# Substitutions in a minibinder against a Paenibacillus protein

The target is a histidine kinase/HSP90-like ATPase domain-containing protein from Paenibacillus baekrokdamisoli.

Target sequence: MEVNKIKECITQRYPKWNVYIEPSGRSVWVSMNDGGINFFEVEVREEGVGITRRREVEEIDFSGHDEAFKDLEETFIYIDKNLIMK

Starting minibinder sequence: MDELEKFVEKVVREAFREFFSEDYKLVSVKVGYNVNKNGDELIVTIVVSIKYGDEEESVMFTVFVPPGDLEKLKRKIRLYLEKLSKEGFDYFN

Backbone model:
Amino acid sequence: MEVNKIKECITQRYPKWNVYIEPSGRSVWVSMNDGGINFFEVEVREEGVGITRRREVEEIDFSGHDEAFKDLEETFIYIDKNLIMK
Amino acid sequence: MDELEKFVEKVVREAFREFFSEDYKLVSVKVGYNVNKNGDELIVTIVVSIKYGDEEESVMFTVFVPPGDLEKLKRKIRLYLEKLSKEGFDYFN
Repeated sequence: MEVNKIKECITQRYPKWNVYIEPSGRSVWVSMNDGGINFFEVEVREEGVGITRRREVEEIDFSGHDEAFKDLEETFIYIDKNLIMK
Repeated sequence: MDELEKFVEKVVREAFREFFSEDYKLVSVKVGYNVNKNGDELIVTIVVSIKYGDEEESVMFTVFVPPGDLEKLKRKIRLYLEKLSKEGFDYFN
């Protein structure tokens, strides 16, 4: 999936979020947050999309993403269902 | 590259040299950052691309520190890279 299309999809759905997008190797990495406590890391590959709620670096392990989806649309549904309102 | 990005890249490159064997090559370091709405938290996002033989993989991580606390920023970046070298190493195998 092209970087520009990913950027368009995210910014249309989350226009006020802070979004950082970086293609690297086989992945397009996305860091996105609402300026508060809702913070997600997203890895987009040809085979699917991984997503992790951001944790403090002291708590990170390398067991993989919190969830995986077939595409960005399912990922956005997950985000919307898991927003912490504060 | 601005001063914060230069500082972060330097920290990453120095930590990589310290924790990873010479078989690994640090291909690129990309840095993005912002301050939260309250102005009390600097959010730094880092993407590193690492090569081992013909394999090249990337990882993204984020650190949160008070704005201006470069010592804590350095410490958290080093902590992540040390963990990656010890626990995430098999990811490239």

All structures here are modelled, and every effect on binding is predicted from them rather than measured.

## Trial 1: Histidine in place of Asn36

With histidine in place of Asn36, the predicted interaction loses strength against the parent, here the starting design. The binder's loop asparagine only grazes target Gly35, whereas histidine rests against it and hydrogen-bonds to its backbone. Elsewhere, however, binder Lys37 loses its hydrogen bond to the backbone of target Asp34, and binder Thr62 lets go of target Arg54. These losses may outweigh the gains, so a new contact is best judged together with the rest of the interface. Asn36 stays.

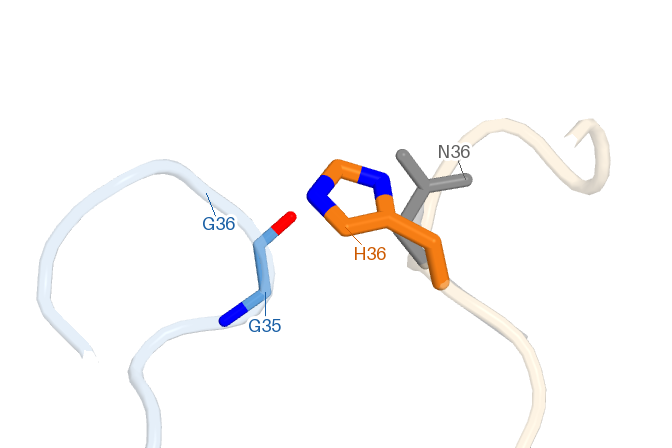
Histidine (orange) in place of Asn36 (gray), with target Gly35 and Gly36 in blue. Throughout, dashed lines are the polar contacts of just the one model drawn; the discussion ignores those that don't recur across predictions.

## Trial 2: Methionine in place of Lys83

What methionine in place of Lys83 does to predicted binding is reduce it. From the binder's second helix, lysine hydrogen-bonds to the backbone of target Val57, Glu58 and Ile60 while lying against target Phe62. Methionine offers nonpolar contact with Ile60 and Phe62, but its side chain cannot donate hydrogen bonds. This target loop probably favors an amino group that can engage its backbone carbonyls, and the parent keeps Lys83.

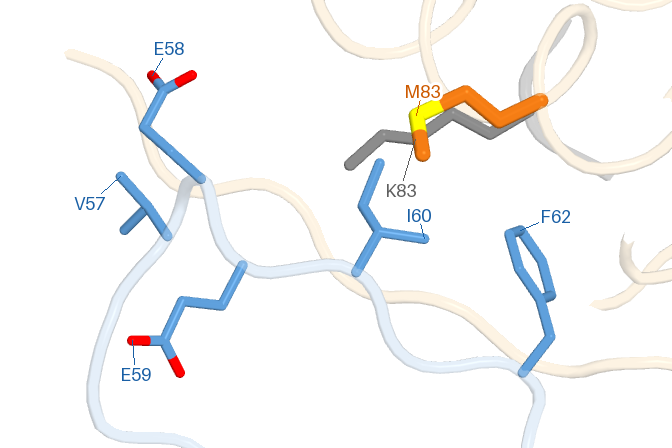
Methionine in place of Lys83, with target Val57, Glu58, Ile60 and Phe62.

## Trial 3: Arginine in place of Lys37

The binder takes arginine in place of Lys37, and its modelled grip on the target stays as it was. Arginine reproduces what lysine does in this loop: it hydrogen-bonds to the backbone of target Asp34, sits against target Gly35 and pairs with that glycine backbone to backbone. The two long, positive side chains appear interchangeable, even though binder Glu57 loses its salt bridge to target Arg45. The substitution is not carried forward.

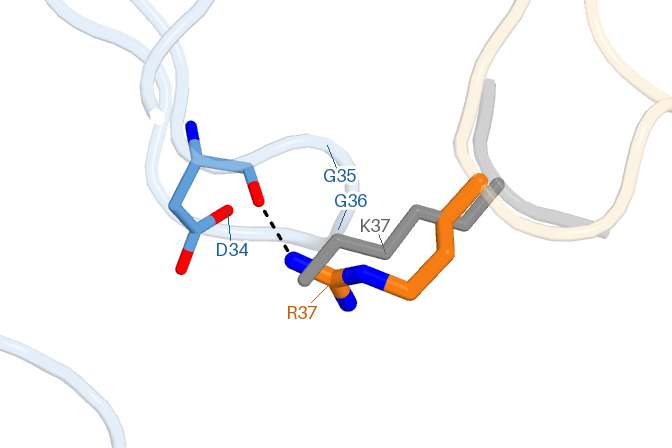
Arginine in place of Lys37, with target Asp34, Gly35 and Gly36.

## Trial 4: Glycine in place of Ser58

The interaction made with glycine in place of Ser58 is predicted to gain strength over the parent. Serine, in the binder's third strand, hydrogen-bonds to target Ser24 and Trp29, and glycine gives this up for only faint contact. Other bonds appear: the backbone of binder Val31 bonds to target Tyr20, and binder Asn34 to target Asn33. Binder Lys76, meanwhile, loses its salt bridge to target Glu56.

Removing the side chain may let the binder's strands settle more comfortably against the target's. The Gly58 variant becomes the parent.

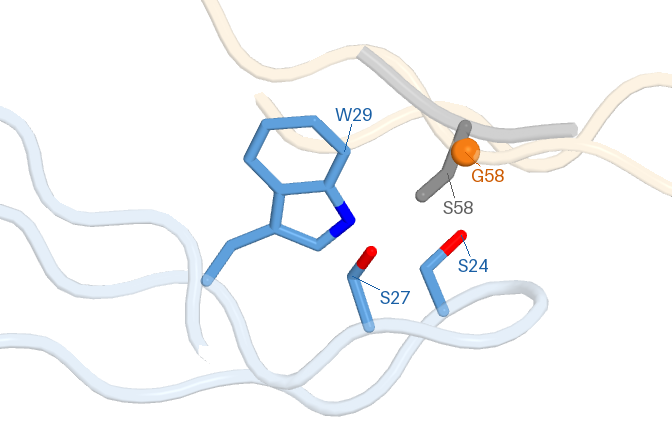
Glycine in place of Ser58, with target Ser24, Ser27 and Trp29.

## Trial 5: Aspartate in place of Asn34

Aspartate in place of Asn34 sharply reduces predicted binding relative to the parent. The asparagine, in the binder's first strand, leans on target Asn18 and hydrogen-bonds to target Asn33. Aspartate bonds to Asn18 instead. Although some contacts form elsewhere, binder Val31 loses its backbone bond to target Tyr20, and binder Val47 parts from target Trp29.

Aspartate has nearly the shape of asparagine, but carries a negative charge and lacks the amide's hydrogen-bond donor. Either difference could unsettle this strand. Asn34 is retained.

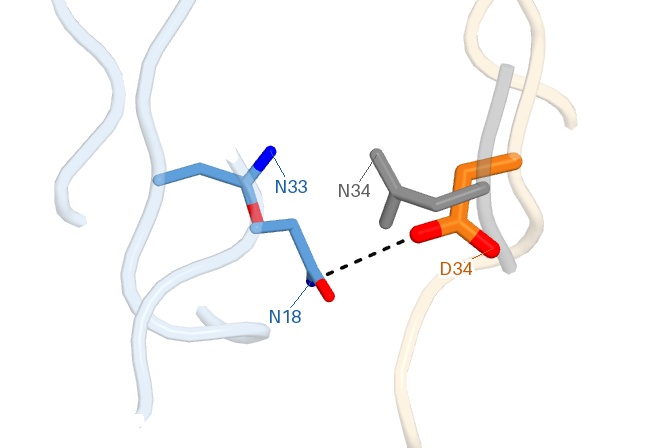
Aspartate in place of Asn34, with target Asn18 and Asn33.

## Trial 6: Proline in place of Glu87

The binder is given proline in place of Glu87, and its predicted grip loosens. Glutamate, in a binder loop, lies against target Phe62, while proline makes no lasting contact with the target. The cost may come from uncovering part of that aromatic ring, or from the restriction proline imposes on the loop's backbone. The parent keeps Glu87.

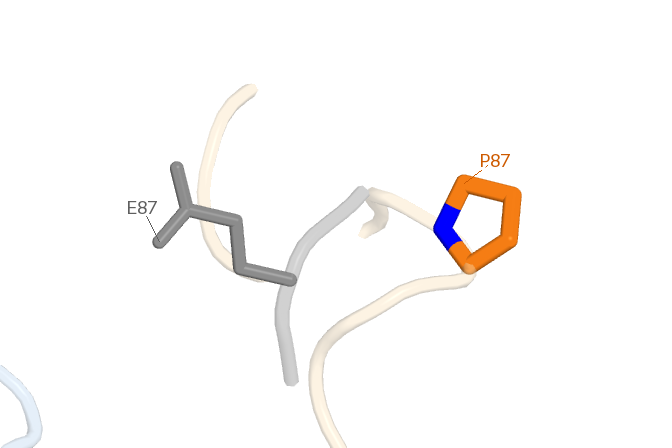
Proline in place of Glu87, with the old binder laid onto the new pose and no target residue near enough to draw.

## Trial 7: Serine in place of Leu84

With serine in place of Leu84, the computed interaction keeps the strength of the parent. Leucine in the binder's second helix presses against target Phe62, which the small, polar serine hardly reaches. Binder Lys83 also stops resting on target Ile60. The leucine contact looks like a useful hydrophobic pairing, yet it seems dispensable. With nothing gained, Leu84 stays.

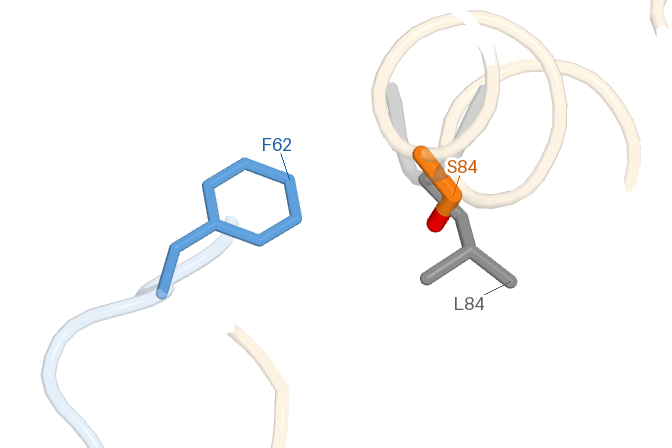
Serine in place of Leu84, with target Phe62.

## Trial 8: Alanine in place of Tyr80

What alanine in place of Tyr80 does to predicted binding is essentially nothing. The tyrosine ring, also on the binder's second helix, covers target Ile60 and Phe62, and alanine only brushes them. However, binder Phe61 now meets both residues, and binder Val59 meets Phe62. These third-strand side chains may compensate for the missing ring, which would explain why so large a truncation is tolerated. The parent retains Tyr80.

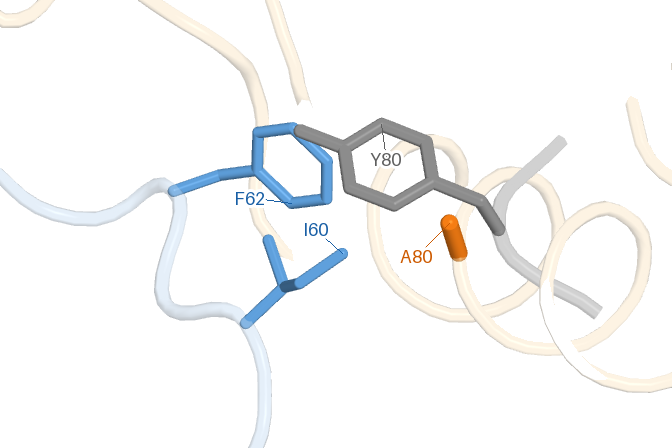
Alanine in place of Tyr80, with target Ile60 and Phe62.

## Trial 9: Methionine in place of Lys37

Putting methionine in place of Lys37 loosens the binder's modelled grip. Methionine preserves the close fit and backbone pairing with target Gly35, but loses the hydrogen bond to the backbone of target Asp34. It has roughly the reach of lysine without the polar tip, and since arginine is tolerated, this loop position may prefer a polar side chain. The substitution is dropped.

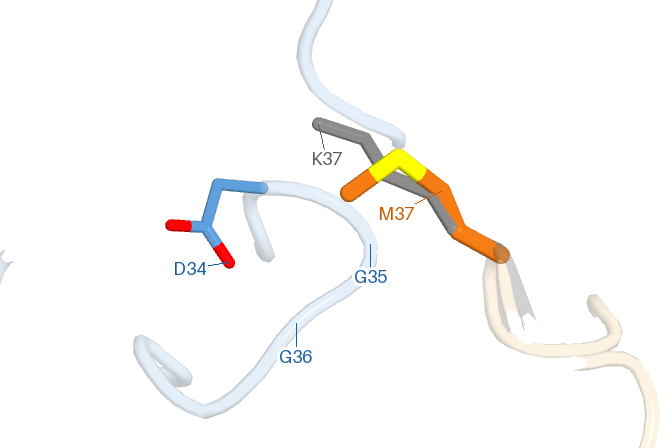
Methionine in place of Lys37, with target Asp34, Gly35 and Gly36.

## Trial 10: Alanine in place of Gly58

The interaction made with alanine in place of Gly58 is predicted to lose strength against the parent. The added methyl group bears on target Trp29, which glycine scarcely touches. Parts of the starting arrangement also return: binder Lys76 regains target Glu56 and Val57, and binder Lys83 no longer lies against target Ile60. Both serine and alanine fare worse than glycine, suggesting that even a small side chain here changes how the binder seats. Gly58 stays.

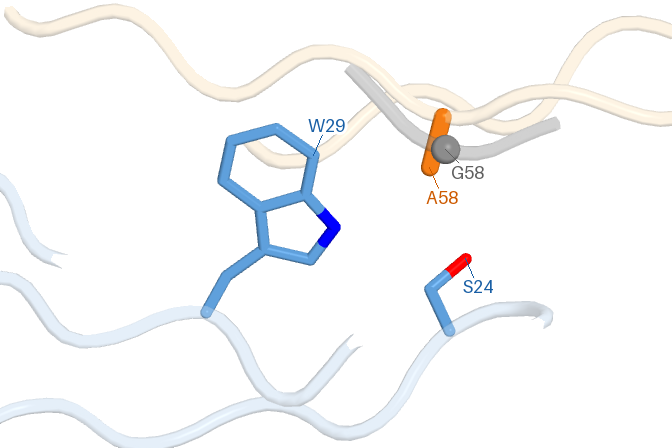
Alanine in place of Gly58, with target Ser24 and Trp29.

## Trial 11: Asparagine in place of Lys37

Asparagine in place of Lys37 improves predicted binding relative to the parent. It stays nestled against target Gly35, with the backbone pairing intact, and gives up the hydrogen bond to target Asp34. Methionine loses the same bond with the opposite outcome, so the contacts do not explain the gain. A short polar side chain may simply suit this loop, as asparagine often does in turns. Asn37 joins Gly58 in the new parent.

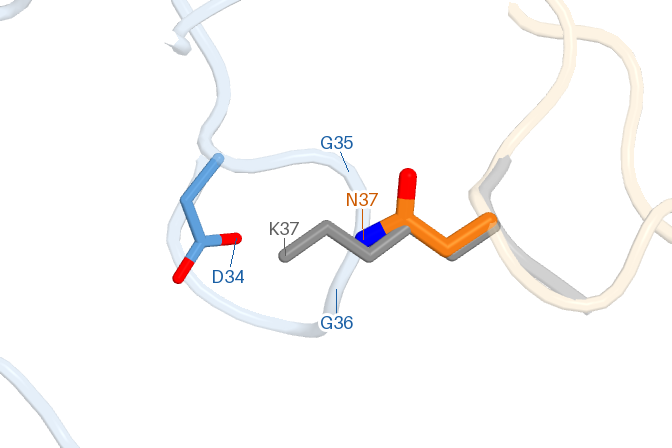
Asparagine in place of Lys37, with target Asp34, Gly35 and Gly36.

## Trial 12: Asparagine in place of Asp90

The binder receives asparagine in place of Asp90, and its expected grip is unchanged. Neither residue, in the binder's third helix, makes steady contact with the target, which is probably why removing the charge matters little. Binder Asn37 adds a hydrogen bond to the backbone of target Gly35 without evident benefit. Asp90 remains.

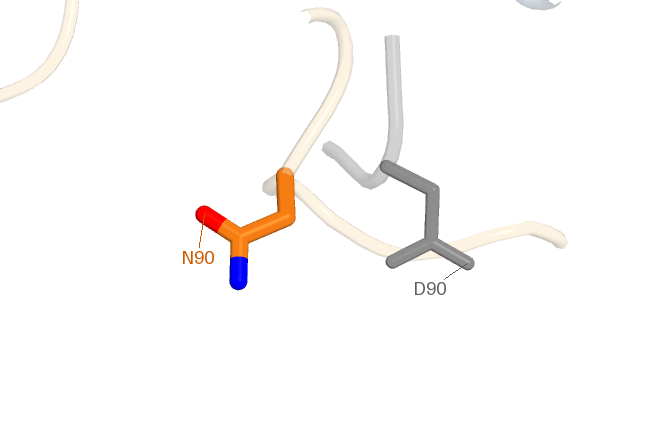
Asparagine in place of Asp90, with no target residue near enough to draw.

## Trial 13: Threonine in place of Val59

With threonine in place of Val59, the modelled interaction matches the parent in strength. Both residues, in the binder's third strand, only skim target Ser24 and Trp29, although the backbone of binder Val48 gains a hydrogen bond to Ser24. Threonine shares valine's branched, strand-friendly shape, and its hydroxyl seems to add little here. The parent keeps Val59.

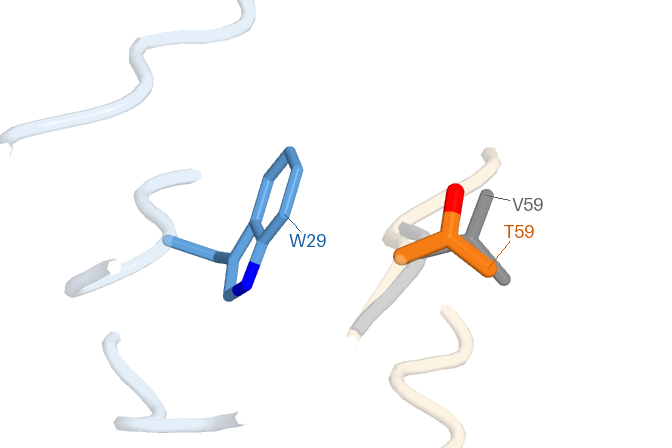
Threonine in place of Val59, with target Trp29.

## Trial 14: Leucine in place of Glu41

The effect of leucine in place of the binder's Glu41 is to improve predicted binding. The loop glutamate lies against target Glu56, bringing negative charges together. Leucine keeps that contact without the charge and also reaches target Phe39. Nearby, binder Thr62 leaves Phe39 and gains a backbone hydrogen bond to the target's own Glu41.

Relief of repulsion and new hydrophobic contact may both contribute, and this substitution cannot separate them. Leu41 is carried into the parent.

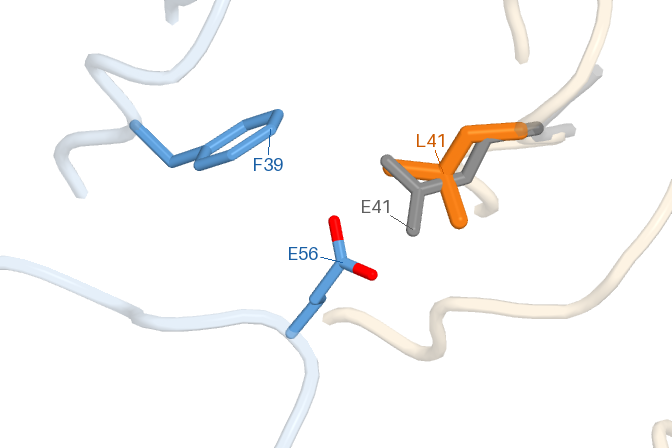
Leucine in place of binder Glu41, with target Phe39 and Glu56.

## Trial 15: Tryptophan in place of Phe92

Tryptophan in place of Phe92 leaves the binder's predicted grip as it was. Phenylalanine, in the third helix, makes glancing contact with target Arg26, and tryptophan finds no consistent partner on the target. A larger ring apparently offers nothing at this fringe of the interface, so Phe92 stays.

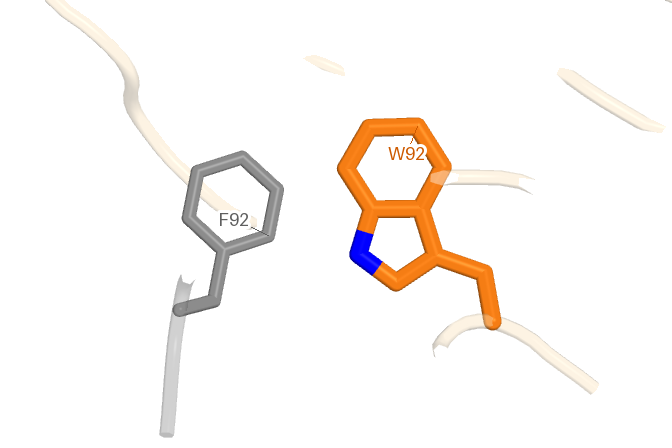
Tryptophan in place of Phe92, with the old binder laid onto the new pose and no target residue near enough to draw.

## Trial 16: Lysine in place of Leu79

The interaction made with lysine in place of Leu79 is predicted to keep the strength of the parent. Leucine, in the binder's second helix, lightly touches target Ile60, whereas lysine forms a salt bridge with target Glu59. Binder Phe92 also gains contacts, but binder Lys83 no longer rests on target Ile60, and binder Glu87 leaves target Phe62. These changes may cancel, and salt bridges often add little where water competes for the charges. The substitution is not kept.

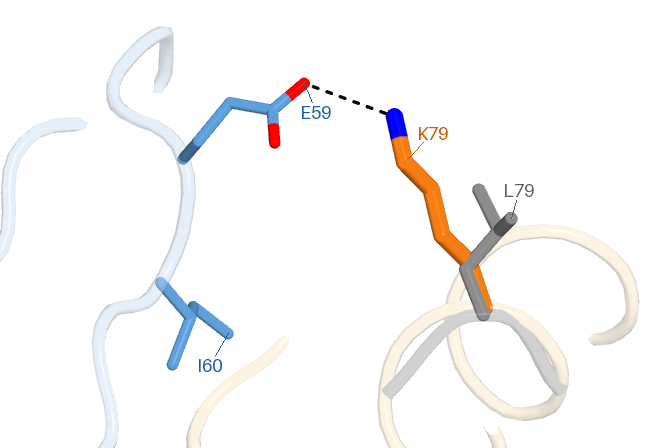
Lysine in place of Leu79, with target Glu59 and Ile60.

## What the target wants from a binder

The best design carries asparagine in place of Lys37, leucine in place of Glu41 and glycine in place of Ser58. It is predicted to bind far better than the starting design, and its interface is modelled with confidence.

Final sequence: MDELEKFVEKVVREAFREFFSEDYKLVSVKVGYNVNNNGDLLIVTIVVSIKYGDEEEGVMFTVFVPPGDLEKLKRKIRLYLEKLSKEGFDYFN

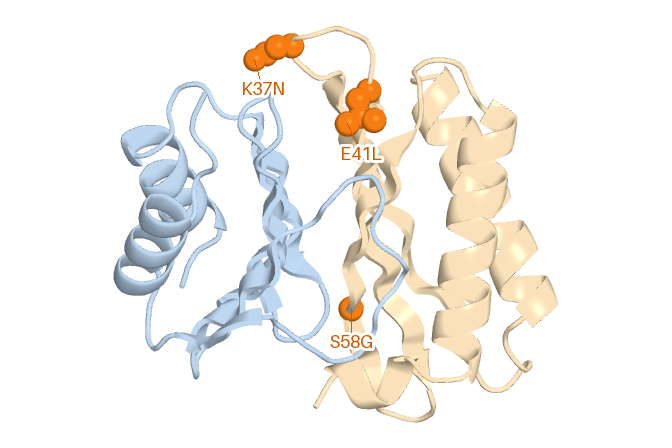
The whole final complex, with the target pale blue, the binder pale orange and the side chains that differ from the start as orange spheres.

In the model, the binder's strands carry much of the interface. Binder Ile43 and Phe64 meet target Phe39, binder Val47 and Met60 meet target Trp29, and binder Thr45 and Thr62 hydrogen-bond to target Ser31 and Glu41, respectively. No trial tests these binder positions.

Among those tested, the predictions favor glycine at binder position 58, beside target Trp29, and neutral amides at 34 and 37, beside target Asn33 and Gly35. They favor an uncharged, hydrophobic side chain at 41, near target Phe39 and Glu56, and a hydrogen-bond donor such as lysine at 83, facing the target backbone around Ile60. Binder positions 59, 79, 80, 84, 90 and 92 each tolerate the substitution tried, without benefit.

The predictions weigh most heavily against aspartate at binder position 34. They also disfavor histidine at 36, methionine at 37 or 83, glutamate at 41, proline at 87, and even a small side chain at 58.